# Nanobody variants against a Prevotellaceae DUF4248 domain-containing protein

A tryptophan set in a helix was the landmark of the modelled binding site on this DUF4248 domain-containing protein from Prevotellaceae. All structures and binding outcomes described here were computed predictions, not measurements.

Target sequence, possibly one domain of the protein: MELSNRMYSKTELGLLYFPEATSKATARRHLMDWVKRCNPLWDELKKQGYQVGCQYFSPRQVAIIFEYLGEPDD

Starting nanobody: QWQLVESGGGLVQAGGSLRLSCTASGFAISRFSVGWYRQTAGNEREWVAFITLSGTTEYADSVKGRFTISRDNAKNTVYLQMNSLKPEDTAVYYCATYNIGRGREPSWGQGTPVTVSS

This is the structural model for those sequences.
Amino acid sequence: MELSNRMYSKTELGLLYFPEATSKATARRHLMDWVKRCNPLWDELKKQGYQVGCQYFSPRQVAIIFEYLGEPDD
Amino acid sequence: QWQLVESGGGLVQAGGSLRLSCTASGFAISRFSVGWYRQTAGNEREWVAFITLSGTTEYADSVKGRFTISRDNAKNTVYLQMNSLKPEDTAVYYCATYNIGRGREPSWGQGTPVTVSS
């Protein structure tokens, strides 16, 4: 699968990382747990405009997630 | 087989230095982001330092200016240089390799204990 430099929803990206999650909400929660547990990633996302309650990541935020945590299909 | 081994811990006087190593075998550490964490008895692991796939480094506030993370891909090793050590740095130090693609969990080594005496 080719990942594109685009916006992803938290749910979409969560399902890419965790395709065997029991629900869409579970996949999103697992992704956000890892994002927040990785303190330097979390800090960088906030610097790049992450807002509480936002349902998606900008293309730049997605690139940062991939750099810190690896790509979903890696 | 894939292994991740921390080494370099020990007993050191406050103000001293230690260099920790995190060596991978069976896989290329260059394909992972790597974090150093530490843990004291009865507490959860605390993040200390991080190096990304591109080589960007980040540090917890408590260690900024004292600790340096670096990567030597030819030796398949990530280092944590710890200077100006304080008794509060006493912990078991762990490295973890990050690639959560396809739902993987971070891989951890067994830990290397560090004791900083006053």

Residues are numbered sequentially along each chain, not by an antibody scheme. At the start, the binder's CDR3 loop lay against that tryptophan, target Trp34, through Ile100, Glu105 and Pro106. CDR2 met target Glu67 and Tyr68, and framework Trp47 rested on target Asn39 and Pro40. Each round was built on, and compared with, the best design so far, called the current lead.

## Round 1: I100L+R102K

I100L+R102K in CDR3 improved predicted binding and became the current lead. Leu100 kept isoleucine's packing against target Tyr17, Trp34 and Leu69 and its backbone hydrogen bond with Leu69, but lost Phe18. Lys102 preserved the backbone bond with target Pro72 and contacted Asp74 as well as Asp73. Lysine may have suited this acidic tail, although neither mutation was tested alone.

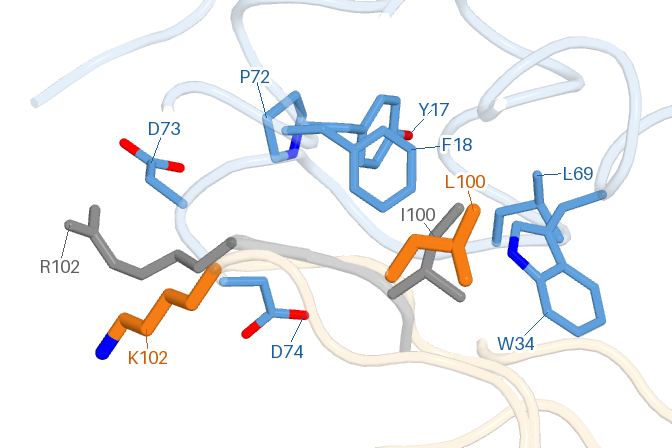
I100L+R102K near target Tyr17, Trp34, Leu69 and Asp74, with old side chains gray, new ones orange and target residues blue. Throughout, dashed lines are the polar contacts of just the one model drawn; a bond that most other predictions lack is treated as absent in the text.

## Round 2: L100I+G103L

Predicted binding was greatly reduced by L100I+G103L. In the current lead, Gly103 shared a backbone hydrogen bond with target Tyr17, but the variant could not be placed reliably. Since Ile100 had been accommodated at the start, leucine at 103 may have fitted this particular loop sequence poorly.

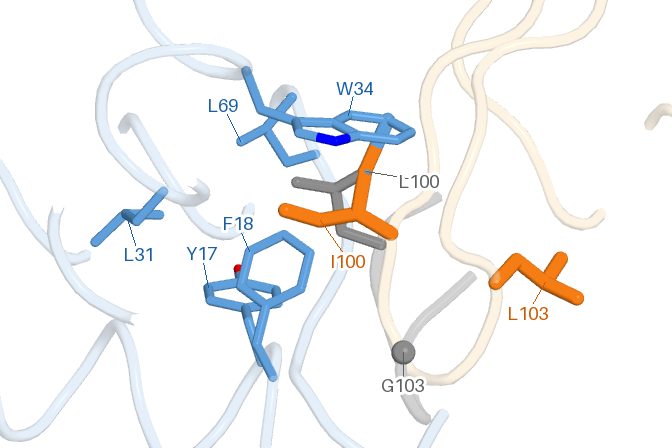
L100I+G103L beside target Tyr17, Phe18, Trp34 and Leu69.

## Round 3: L100I+G101V

L100I+G101V sharply reduced predicted binding. Binder Gly101 had only brushed target Tyr17, Leu69 and the tail beyond. No dependable binding arrangement emerged, and those faint earlier contacts did not explain the loss.

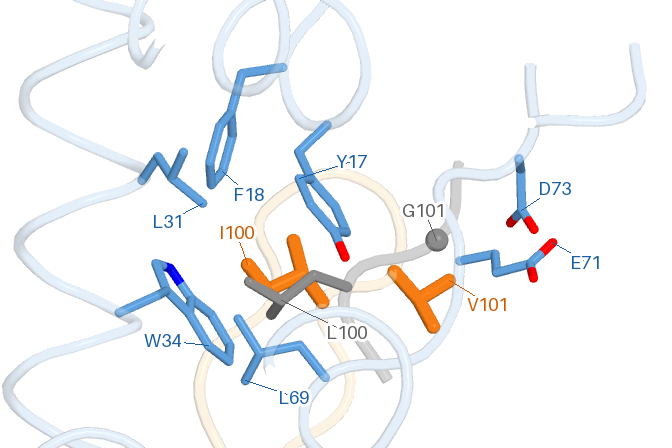
L100I+G101V near target Tyr17, Trp34, Leu69 and Glu71.

## Round 4: F50R+T52F

With F50R+T52F in CDR2, predicted binding was greatly reduced, and the binder's position became uncertain. Phe50 had covered target Cys38, Pro40 and Tyr68, while Thr52 hydrogen-bonded to target Glu67. Either putting a charge on a largely nonpolar patch or exchanging a hydroxyl for a bulky ring could have been responsible.

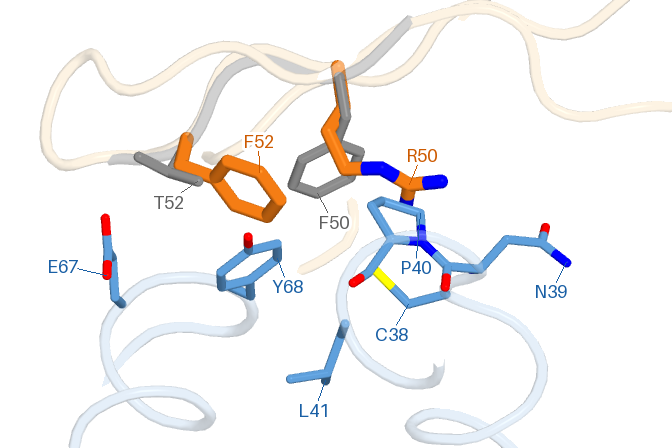
F50R+T52F laid onto the earlier pose, near target Cys38, Pro40, Glu67 and Tyr68.

## Round 5: L100I+G101V+K102I

L100I+G101V+K102I improved predicted binding, and all three mutations were carried forward. Ile100 added target Phe18 and Leu31 to its hydrophobic contacts, and Val101 settled against target Tyr17 and Pro72. Ile102 gave up lysine's hold on the tail and found no steady partner. Elsewhere, binder Trp47 gained a hydrogen bond to target Asp43, and binder Glu105 a salt bridge with target Arg37. Binder Arg31, Ser33 and Glu58 lost polar links to target Asp74, Glu67 and Tyr68, respectively.

Only K102I separated this variant from round 3, so it made the difference in this background, perhaps by letting the loop reposition once released from the tail.

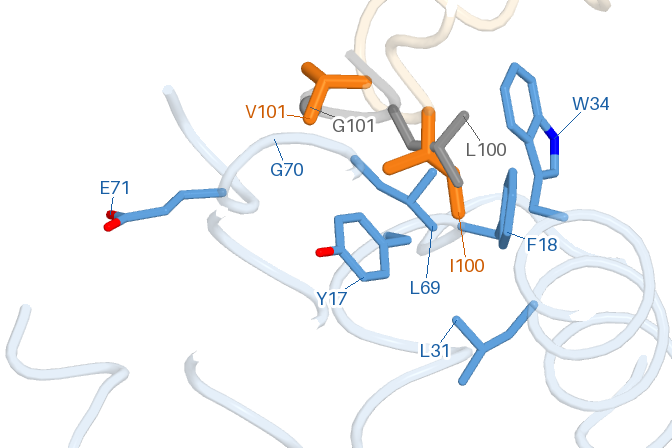
L100I+G101V among target Tyr17, Phe18, Leu31, Trp34 and Leu69.

## Round 6: S54N+V101L+G103V

Predicted binding was essentially unchanged by S54N+V101L+G103V, so the current lead stood. Asn54 still touched target Glu67 but lacked serine's hydrogen bond. Leu101 additionally reached target Gly70 and Glu71. Binder Val103, Tyr98, Arg104 and Pro106 gained contact with target Trp34, while binder Glu105 lost it. Gains and losses may have cancelled.

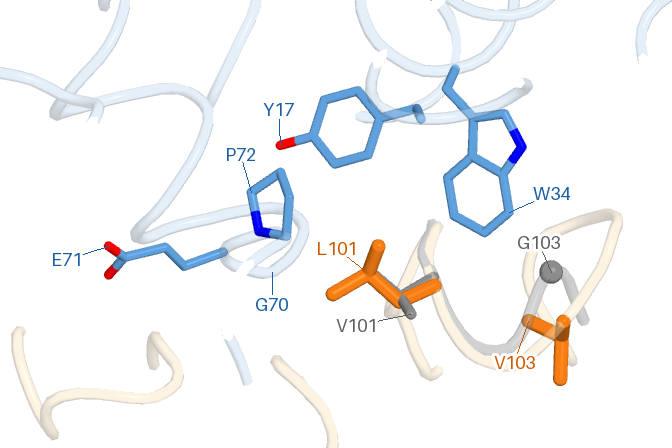
V101L+G103V with target Tyr17, Trp34, Gly70, Glu71 and Pro72.

## Round 7: T52N+S54H+V101K

T52N+S54H+V101K strongly reduced predicted binding and left no credible complex. The mutations removed the Thr52 and Ser54 hydroxyls that bonded to target Glu67, and put a charge where Val101 had met target Tyr17 and Pro72. Any of these changes might have contributed.

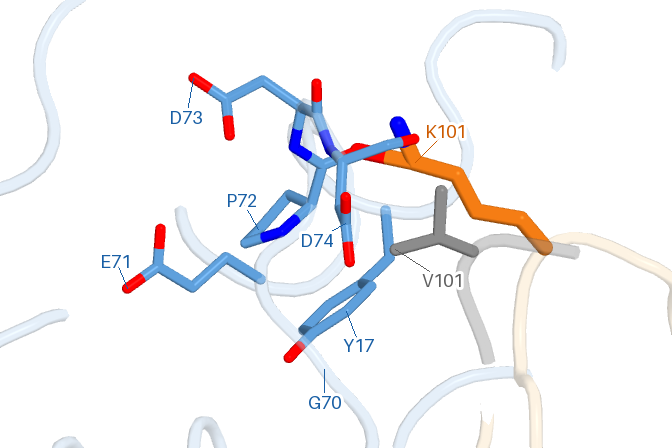
V101K near target Tyr17, Glu71 and Pro72.

## Round 8: F50I+G103L

F50I+G103L improved predicted binding and became the current lead. Ile50 kept target Pro40 and Tyr68 but no longer reached Cys38. Leu103 lay against target Trp34, which glycine had scarcely touched. Binder Tyr98 gained packing on Trp34, as binder Glu105 lost it, and hydrogen-bonded to the backbone of target Arg37. Framework Tyr37 bonded to the backbone of target Asn39.

Better nonpolar cover of the tryptophan was a plausible cause, though the mutations were not separated. The contrast with round 2 suggested that Leu103 depended on the surrounding sequence.

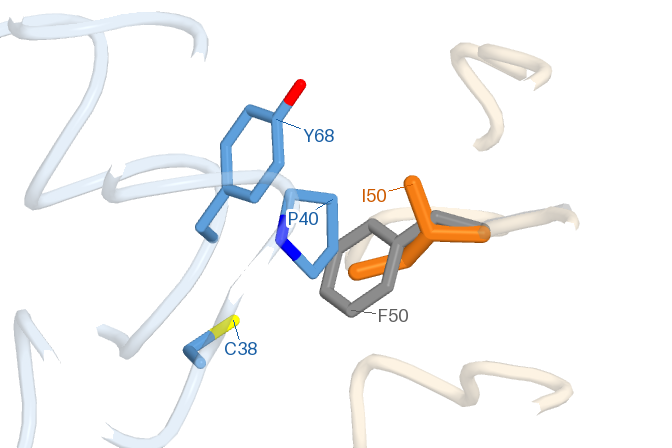
F50I beside target Cys38, Pro40 and Tyr68.

## Round 9: E58I+P106W

E58I+P106W brought a large reduction in predicted binding, with no reliable placement. Binder Glu58 had only grazed target Tyr68, whereas Pro106 sat against target Trp34 and Arg37. Replacing compact proline with tryptophan may have crowded that helix.

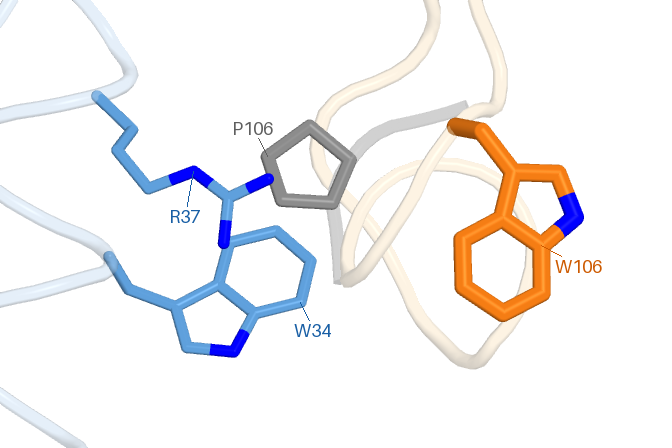
P106W laid onto the earlier pose, beside target Trp34 and Arg37.

## Round 10: T52P+Y98W+P106L

After T52P+Y98W+P106L, predicted binding was greatly reduced and the complex poorly defined. Proline could not reproduce Thr52's hydrogen bond to target Glu67. The other mutations altered residues lying against target Trp34, so both the CDR2 and CDR3 contacts may have suffered.

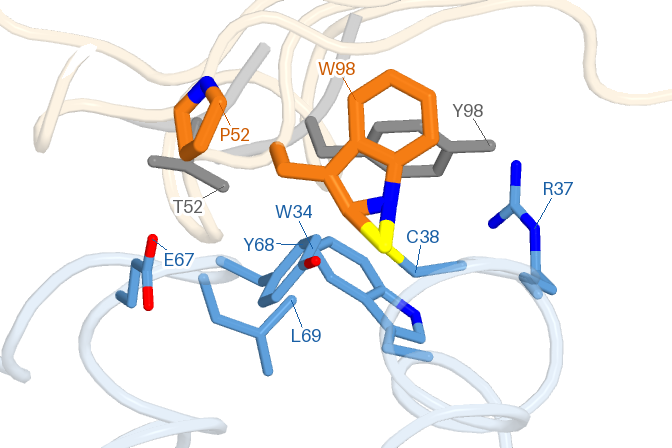
T52P+Y98W with target Trp34, Arg37, Glu67 and Tyr68.

## Round 11: Y98S+N99D+I100V

Y98S+N99D+I100V severely reduced predicted binding and gave no trustworthy pose. Binder Tyr98 had covered target Trp34 and Cys38, and Ile100 had nestled among target Tyr17, Phe18, Trp34 and Leu69. Smaller side chains probably filled this surface less well, and Asp99 added a charge beside it.

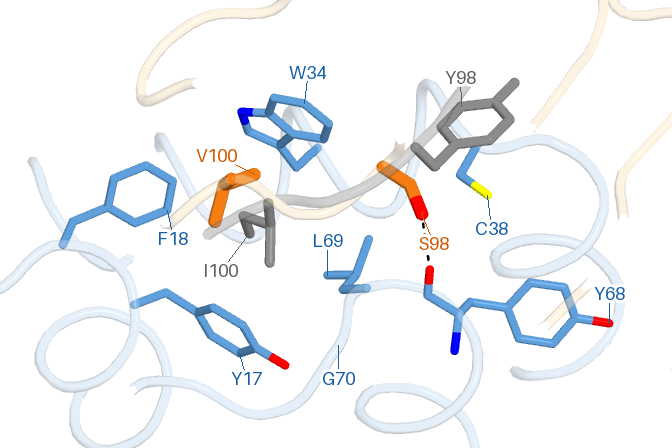
Y98S+I100V near target Tyr17, Phe18, Trp34, Cys38 and Leu69.

## Round 12: N99M+E105F

Predicted binding was sharply reduced with N99M+E105F, and the binder's placement was doubtful. Asn99 had made only slight contact with target Trp34 and Leu69. Phenylalanine could not maintain Glu105's salt bridge with target Arg37, a possible cause that was not isolated.

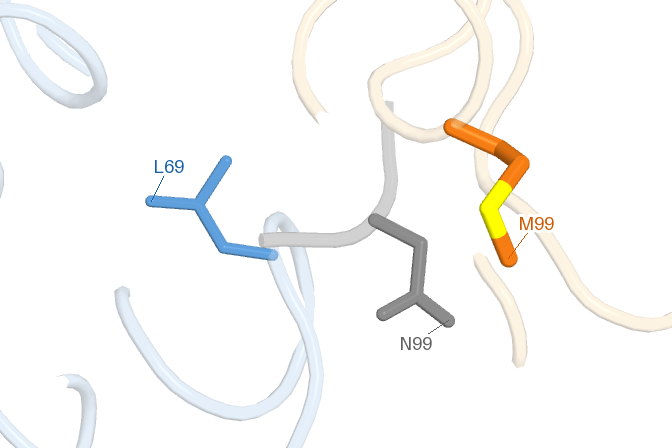
N99M laid onto the earlier pose, next to target Leu69.

## Round 13: Y98M+N99I+V101K

Y98M+N99I+V101K greatly reduced predicted binding, leaving the interface unresolved. Methionine lacked the ring that Tyr98 set against target Trp34 and the hydroxyl suited to bonding the Arg37 backbone. Lysine may also have been a poor substitute for Val101 against target Tyr17.

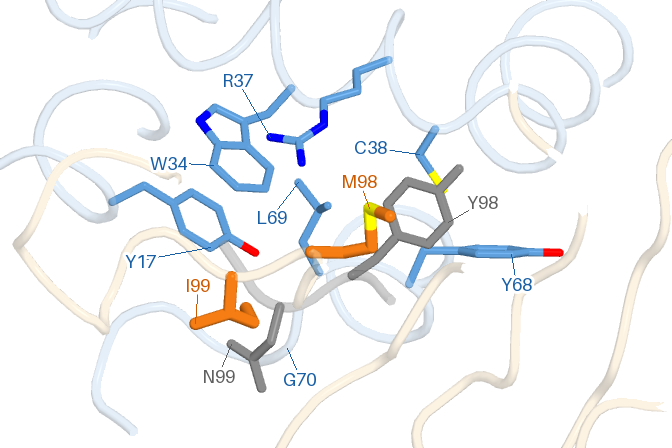
Y98M+N99I near target Trp34, Arg37, Cys38 and Leu69.

## Round 14: S33Y+P106L

With S33Y+P106L, predicted binding was heavily reduced, and no convincing arrangement formed. Ser33 in CDR1 had hydrogen-bonded to the backbone of target Tyr68, where a large ring might not fit. Leu106 also removed proline's rigidity beside target Trp34 and Arg37.

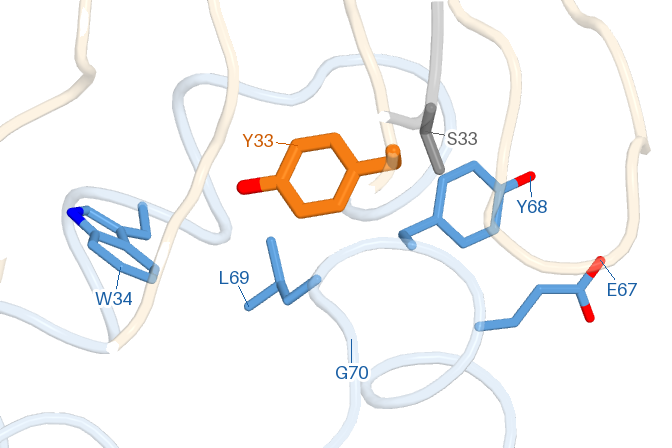
S33Y beside target Glu67, Tyr68 and Leu69.

## Round 15: Y98V+V101R

Y98V+V101R strongly reduced predicted binding, and the binder could not be positioned with confidence. Valine was probably too short to span target Trp34, Arg37 and Cys38 as Tyr98 had. Arg101 put a long, charged side chain where valine had met target Tyr17.

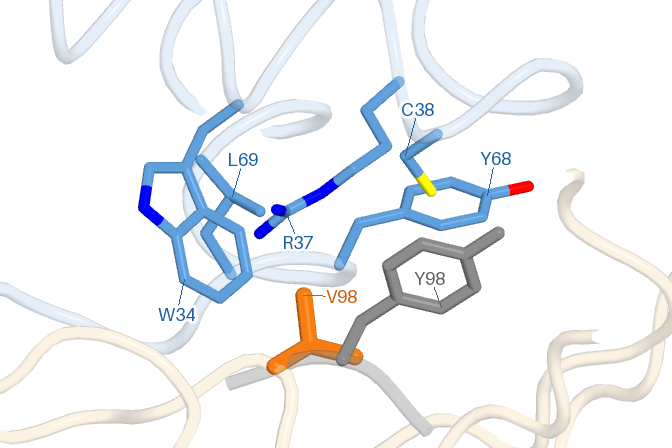
Y98V with target Trp34, Arg37 and Cys38.

## Round 16: Y98T+P106R

Y98T+P106R left predicted binding far lower, without a dependable pose. Both original residues had pressed against target Trp34. Threonine offered less surface, and Arg106 may have been repelled by target Arg37.

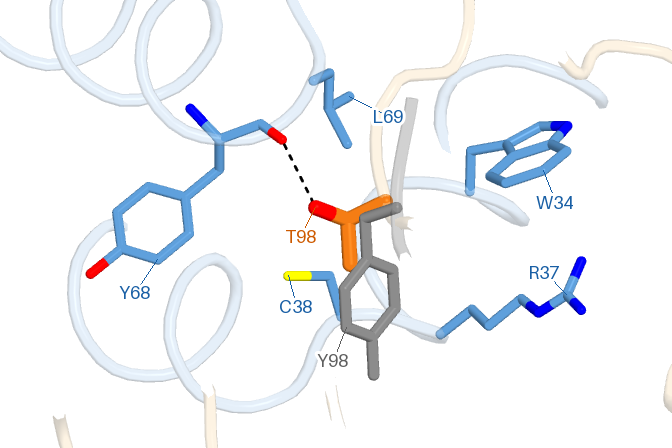
Y98T near target Trp34, Arg37 and Cys38.

## Round 17: N99K+R104G

Predicted binding was greatly reduced by N99K+R104G. Neither original residue had made much contact. Lys99 formed a salt bridge with target Asp74, Gly104 skimmed target Glu20, Ala21 and His30, and the binder shifted. Binder Ser33 gained contacts with target Glu67 and Leu69, but framework Tyr37 left target Asn39 for Arg37, and framework Trp47 lost its bond to target Asp43. The new contacts apparently did not compensate for the displaced framework.

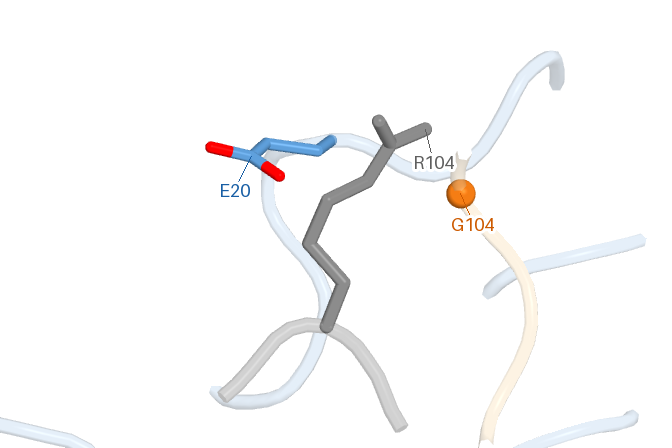
R104G near target Glu20, with the old binder laid onto the new pose.

## Round 18: I100L+L103F+R104K

I100L+L103F+R104K sharply reduced predicted binding and yielded no reliable complex. Binder Ile100 and Leu103 had both rested on target Trp34, which binder Arg104 hardly reached. Leu100 had been accommodated in round 1, so the bulkier Phe103, or the combination, may have disrupted the fit.

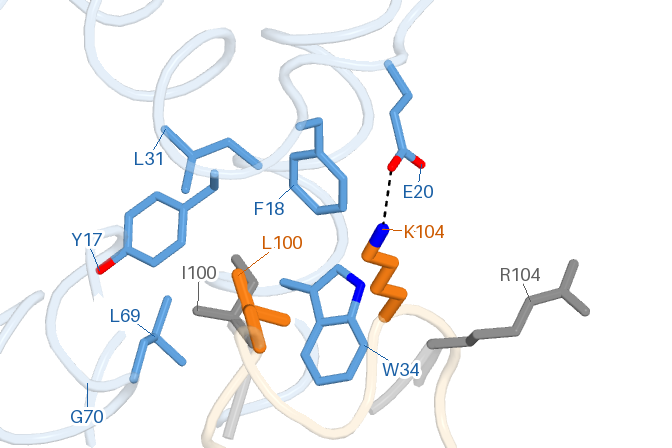
I100L+R104K with target Tyr17, Phe18, Trp34 and Leu69.

## Round 19: V101R+P106Y

V101R+P106Y greatly reduced predicted binding, with no clear binding position. Compact binder residues against target Tyr17, Trp34 and Arg37 gave way to much larger ones, which may have prevented close packing.

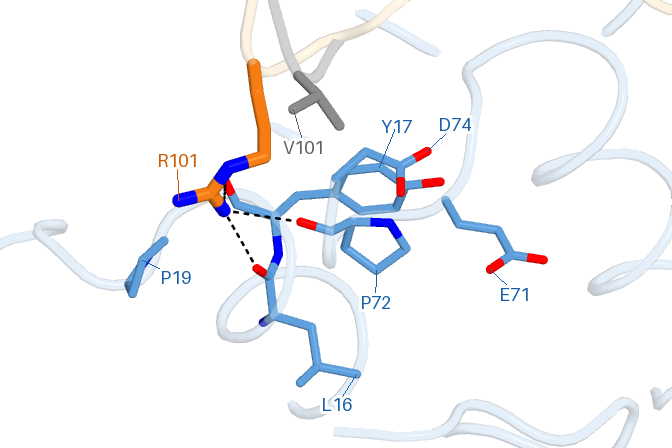
V101R near target Tyr17, Glu71, Pro72 and Asp74.

## The final lead: F50I+G101V+R102I+G103L

The round 8 design was the best overall. Its predicted binding was greatly improved over the start, and its interface was modelled with moderate confidence.

Final sequence: QWQLVESGGGLVQAGGSLRLSCTASGFAISRFSVGWYRQTAGNEREWVAIITLSGTTEYADSVKGRFTISRDNAKNTVYLQMNSLKPEDTAVYYCATYNIVILREPSWGQGTPVTVSS

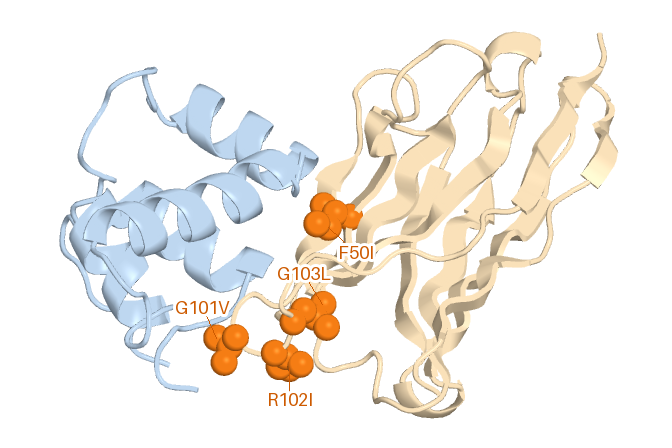
The final complex, with the target pale blue, the binder pale orange and side chains that differ from the start as orange spheres.

## What this target wants from a binder

The predictions favored close, nonpolar cover of target Trp34 by binder Tyr98, Ile100, Leu103 and Pro106. Ile100 also reached target Tyr17, Phe18 and Leu69, with an aliphatic residue at 101 alongside. At 102, isoleucine outperformed lysine in the one direct comparison, despite having no steady contact.

Around this core, the favored design set hydrophobic Ile50 against target Pro40 and Tyr68, the small hydroxyl residues Thr52, Ser54 and Thr56 around target Glu67, and acidic Glu105 opposite target Arg37. Binder Ser33, Tyr37 and Trp47 supplied hydrogen bonds to target Tyr68, Asn39 and Asp43, respectively.

The predictions disfavored every variant that replaced binder Thr52, Tyr98, Asn99 or Pro106, or put a positive charge at 50 or 101. Those mutations always came with others, so they are best treated as cautions whose individual effects remain unknown.